# Substitutions in a minibinder against plasmid maintenance system killer

An arginine on a helix of the target, plasmid maintenance system killer, meets acidic, aliphatic and aromatic side chains from a 78-residue minibinder. All structures and outcomes here are computed predictions of the interface, with no experiment behind them.

Target: MIRSFAEPETEHVWRGERSRKLPGDIQSTARRKLRQLNRTTKLQDLRVPAGNRLEQLKGFTPLRYSLRINDQWRITFHWSNGGADDVRIEDYHRG

Starting binder: MKLYRVKVDAEFIDEDGNLIKLSATMPYEGSELDIENILDSFVDYYKENVGDGKDAEELYEKVISGKGKMKVEYILLQ

Backbone model:
Amino acid sequence: MIRSFAEPETEHVWRGERSRKLPGDIQSTARRKLRQLNRTTKLQDLRVPAGNRLEQLKGFTPLRYSLRINDQWRITFHWSNGGADDVRIEDYHRG
Amino acid sequence: MKLYRVKVDAEFIDEDGNLIKLSATMPYEGSELDIENILDSFVDYYKENVGDGKDAEELYEKVISGKGKMKVEYILLQ
């Protein structure tokens, strides 16, 4: 379950509002992945589909994870107690 | 977790009135056959292996809003 967004542009995509700051060609995919994140209560279920490439990001307290949108963009979030906090669509670059 | 071979046949009407059909057989892994998870997996699989990603994402939106059709056939493998 999504409990909070880290920034307004991610929340706009979640609400089905077009974001002018994020690439238009990723917003449908991002919203689909956000819907999956919102209905999920067990983190490991996000390993399916395999293209999610669920991984834990190093160096975060509380723990933070990543879901792939494409080769350039991802959704990141803190996970605790069956929910996601500070959900953000962000650019992978150099990353 | 169980492994399946899943055949998906899906369709929707686009904004121009065209009937769009998408079909593929894919591997699927899950603890149960959940239609939303199968749809998510099918969209990702179709975009990467079969055809037009815009069609697949539009299929997703149509199906979750009740304006698309999806037929699923499966075989449990493990």

That arginine is the target's R32, with R31, K33, R35 and R39 nearby. Each mutant is made from and compared with the reference, the best design so far.

## V to M at position 43

With V to M at position 43, predicted affinity is far lower. V43, on the binder's first helix, rests against target R32, whereas the mutant has no reliable placement. Methionine may be too long for this space. Valine stays.

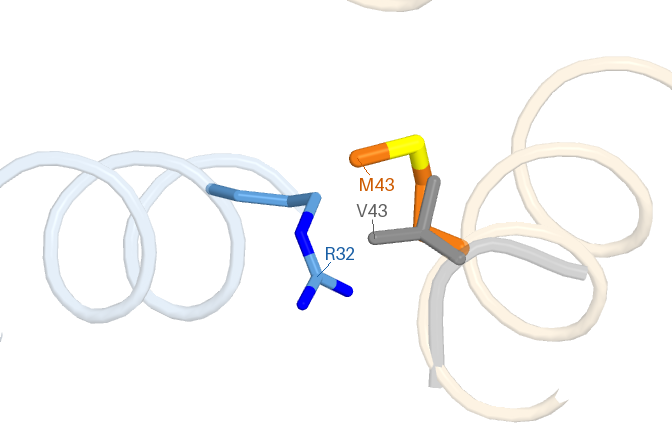
V to M at position 43 beside target R32, with the old side chain gray, the new one orange and the target blue. Dashes in these pictures mark polar contacts in a single prediction; some don't hold up in repeat predictions, and the text doesn't count them.

## E to M at position 36

E to M at position 36 is predicted to be neutral, and is not kept. This first-helix residue loses its salt bridge to target R39, but methionine still lies against that arginine and makes a backbone hydrogen bond to it, which may compensate.

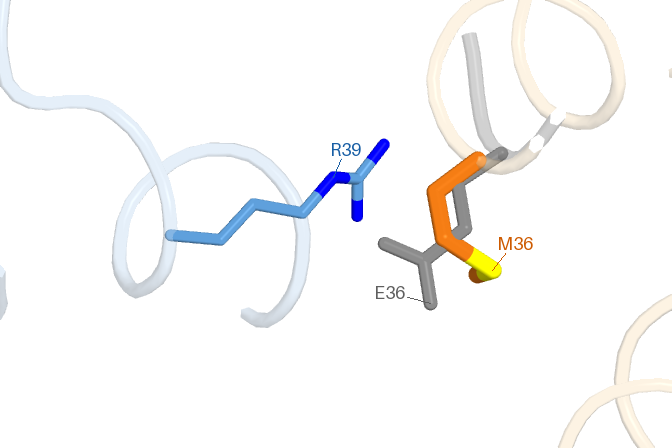
E to M at position 36, with target R39.

## M to F at position 26 and E to D at position 32

Together, M to F at position 26 and E to D at position 32 are expected to help, and this mutant becomes the reference. The positions lie in a binder strand and loop, respectively, and neither touches the target consistently before or after. Contacts do not explain the gain, and neither substitution can be credited alone.

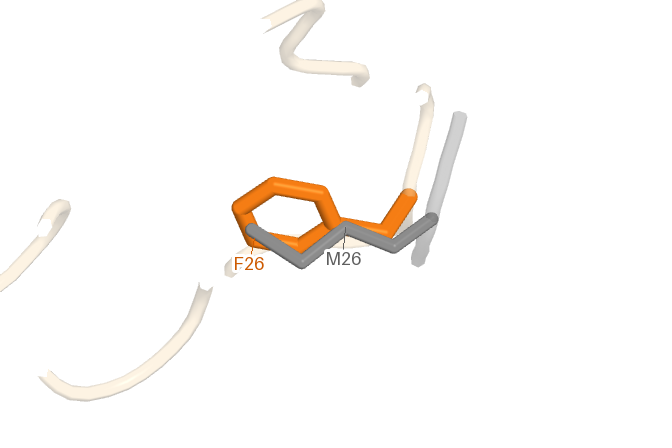
M to F at position 26, with no target residue near enough to draw.

## V to G at position 43

V to G at position 43 makes the mutant less likely to bind, by the model, so valine remains. Glycine only grazes target R32, and new contacts elsewhere, including binder D40 against target Q36, apparently cannot replace valine's packing. Glycine may also loosen the helix.

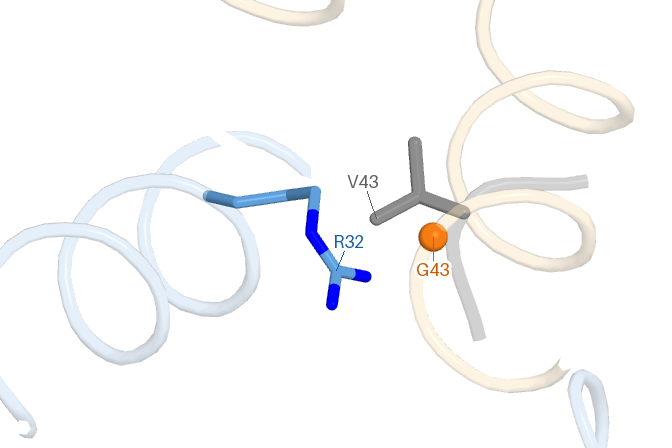
V to G at position 43, with target R32.

## E to S at position 57

E to S at position 57 is expected to hurt greatly and is dropped. On the binder's second helix, E57 lies against target S28 and T29, hydrogen-bonds to T29 and forms a salt bridge with R32. Serine merely brushes S28, and is probably too short, as well as uncharged, to do glutamate's work.

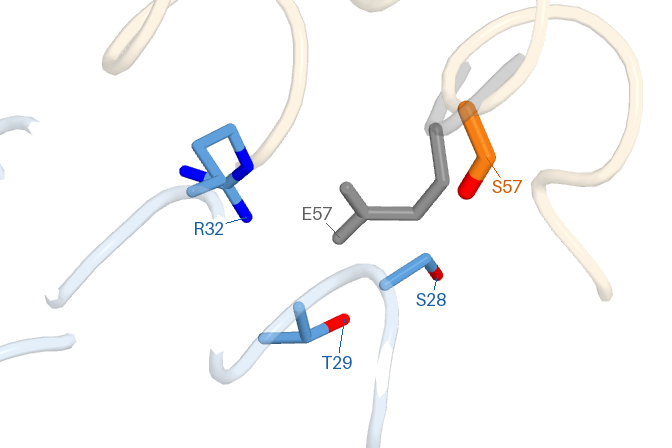
E to S at position 57, with target S28, T29 and R32.

## V to E at position 43

The predicted effect of V to E at position 43 is strongly negative. Valine's contact with target R32 gives way to an uncertain binding arrangement. An acid near arginine sounds attractive, but this spot seems to need compact, nonpolar bulk. The reference stands.

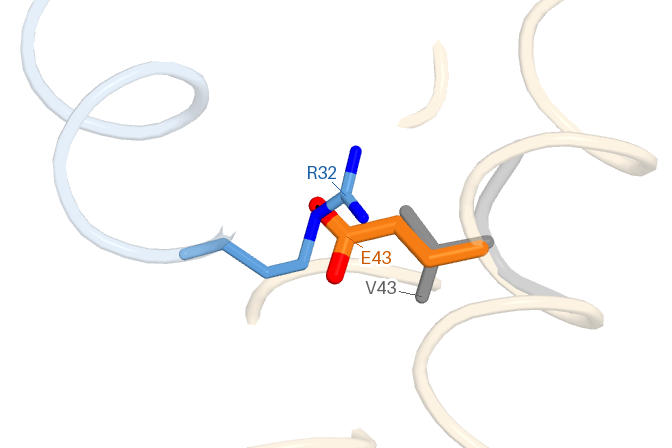
V to E at position 43, with target R32.

## E to K at position 61

E to K at position 61 is predicted to be highly deleterious and is discarded. The second-helix glutamate forms salt bridges with target R31 and R35. Lysine loses them and brings its own positive charge near R31, where repulsion is likely.

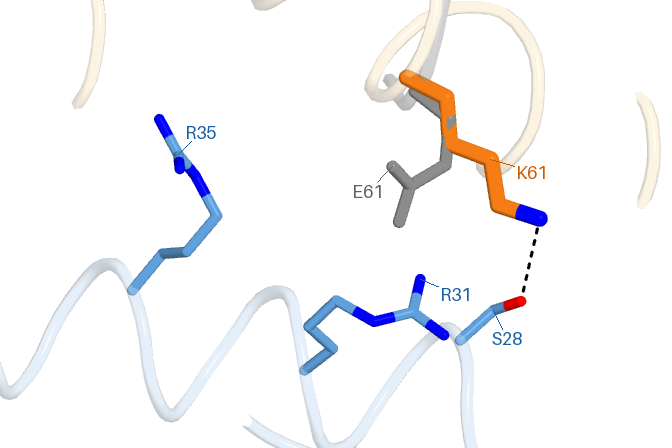
E to K at position 61, with target S28, R31 and R35.

## Y to F at position 60

Predicted affinity is higher with Y to F at position 60, which joins the reference. Either ring, projecting from the second helix, sits against target R32 and R35, so the hydroxyl appears dispensable.

The gain may come from shifts elsewhere. Binder E36 gains a salt bridge to target R35, binder D40 a backbone hydrogen bond to target R32, and binder E29 contact with target V48. Meanwhile, binder E61 loses its bridge to R35, and E36 a backbone hydrogen bond to target R39.

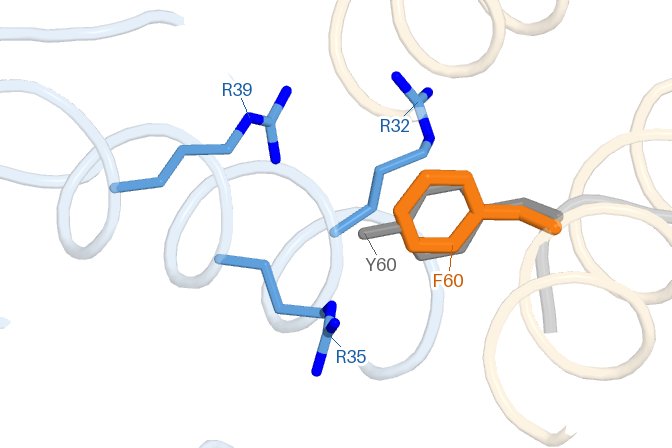
Y to F at position 60, with target R32, R35 and R39.

## D to P at position 40

By the model, D to P at position 40 leaves the mutant far less likely to bind, and it is set aside. Aspartate offers salt bridges to target R32 and R39 and a backbone hydrogen bond to R32. With proline, no dependable complex emerges. Lacking an amide hydrogen, proline probably disrupts the first helix.

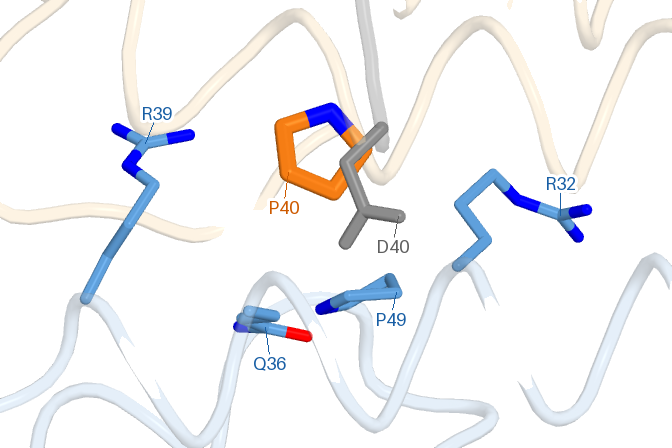
D to P at position 40, with target R32, Q36, R39 and P49.

## E to D at position 61

E to D at position 61 is expected to hurt, so glutamate stays. Either acid forms a salt bridge with target R31, leaving the difference unexplained by contacts. The shorter aspartate may reach its partner less comfortably.

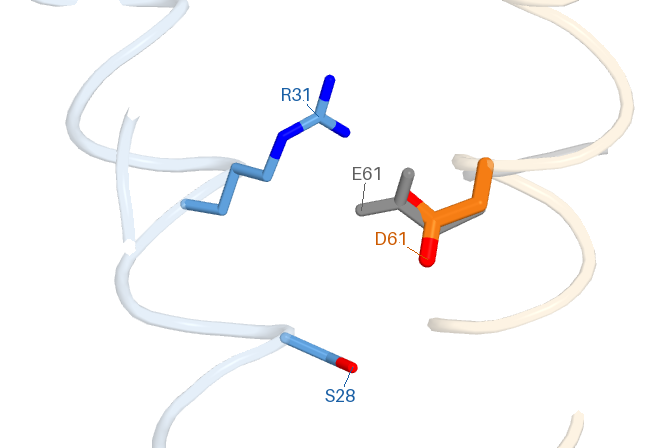
E to D at position 61, with target S28 and R31.

## E to K at position 57 and E to P at position 61

Combining E to K at position 57 with E to P at position 61 has a large negative predicted effect, and neither is kept. The acids that pair with target R32 and R31 disappear, and the binder's placement becomes uncertain. Charge repulsion and helix distortion are plausible causes that this mutant cannot separate.

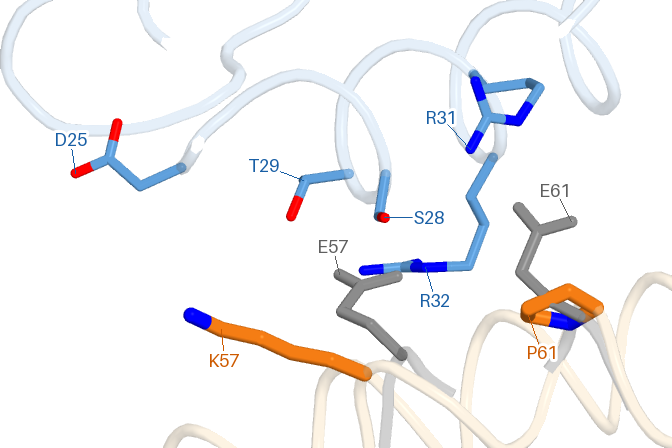
E to K at position 57 and E to P at position 61, laid onto the reference pose near target D25, S28, T29, R31 and R32.

## N to E at position 37

N to E at position 37 gives much lower predicted affinity, so asparagine remains. On the first helix, its hydrogen bond to target R39 becomes a salt bridge, while binder M1 and E29 lose contact with target D45 and V48, respectively. The new pairing may pull the binder out of position: a salt bridge need not improve the whole interface.

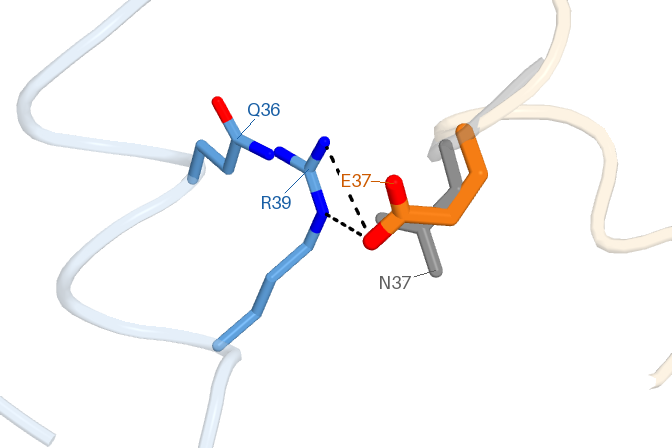
N to E at position 37, with target Q36 and R39.

## M to G at position 1 and D to N at position 44

M to G at position 1 with D to N at position 44 is predicted to be deleterious, and the reference is unchanged. Glycine gives up the terminal methionine's packing against target D45 and V48. On the first helix, asparagine still touches target P49 but trades salt bridges with target R32 and K33 for a hydrogen bond to R32. Either loss could matter.

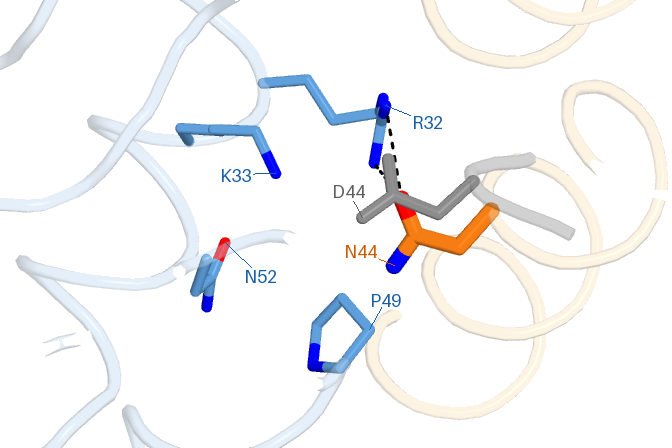
D to N at position 44, with target R32, K33, P49 and N52.

## D to N at position 40

D to N at position 40 is predicted to be beneficial and is carried forward. Asparagine keeps the backbone hydrogen bond to target R32 and replaces salt bridges to R32 and R39 with hydrogen bonds to target R32 and Q36. Binder D34, in a loop, now pairs with R39, and binder E36 settles against target R35. This rearranged network may outweigh the lost charge.

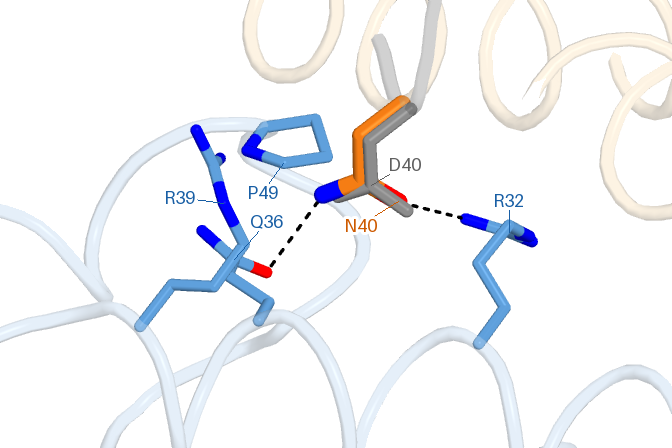
D to N at position 40, with target R32, Q36, R39 and P49.

## D to Q at position 44

For D to Q at position 44, predicted affinity is much lower, and aspartate is retained. Binder D44 bridges target R32 and K33 and touches P49, whereas the mutant cannot be placed with confidence. Lost charge is a likely cause, perhaps compounded by glutamine's length.

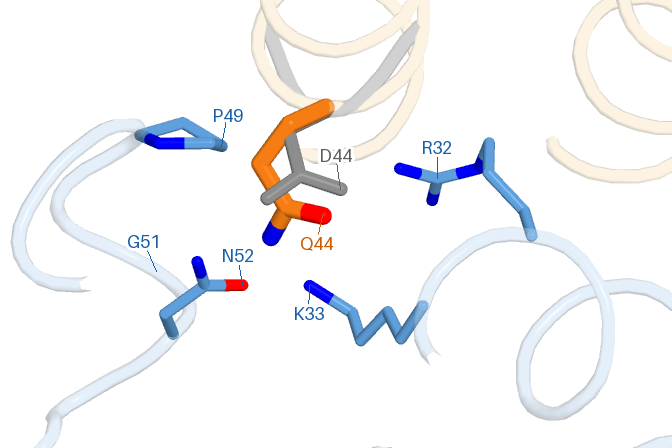
D to Q at position 44, laid onto the reference pose near target R32, K33, P49, G51 and N52.

## M to A at position 1 and E to K at position 36

M to A at position 1 plus E to K at position 36 is expected to hurt severely, and neither is adopted. Binder M1 only skims the target, while binder E36 forms salt bridges with target R35 and R39. The mutant finds no convincing bound position. Lysine facing arginines is the likelier culprit, though its effect is not isolated.

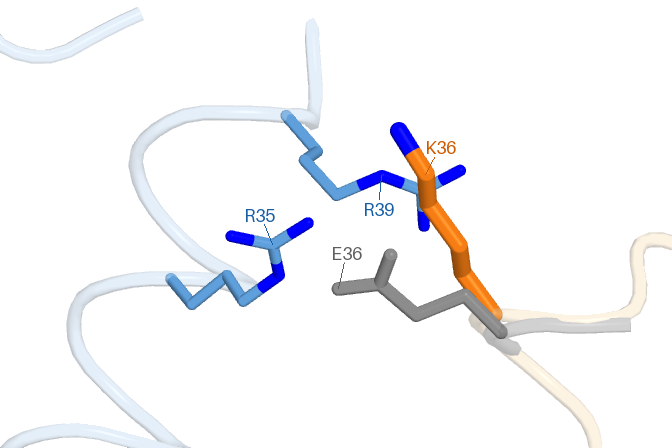
E to K at position 36, laid onto the reference pose near target R35 and R39.

## The resulting design

The best design is far more likely to bind than the start, by the model. It carries M to F at position 26, E to D at position 32, D to N at position 40 and Y to F at position 60.

Final binder: MKLYRVKVDAEFIDEDGNLIKLSATFPYEGSDLDIENILNSFVDYYKENVGDGKDAEELFEKVISGKGKMKVEYILLQ

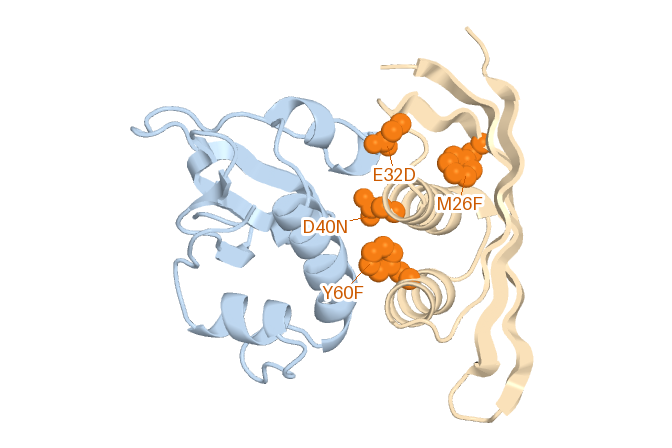
The final complex, with the target pale blue, the binder pale orange and side chains that differ from the start as orange spheres.

## What this target wants

The predictions favor well-placed binder acids: D44 facing target R32 and K33, E57 facing T29 and R32, and E61 facing R31. At binder positions 37 and 40, however, they prefer neutral, hydrogen-bonding asparagine to the acids compared. Position 36 accepts glutamate or, in the starting design, methionine.

For packing, they favor the binder's compact V43 against target R32 and its aromatic F60 against R32 and R35. They argue against lysine in place of the interface acids, proline in the contacting helices, shorter side chains at 57 or 61, glutamine at 44, and glycine or long side chains at 43.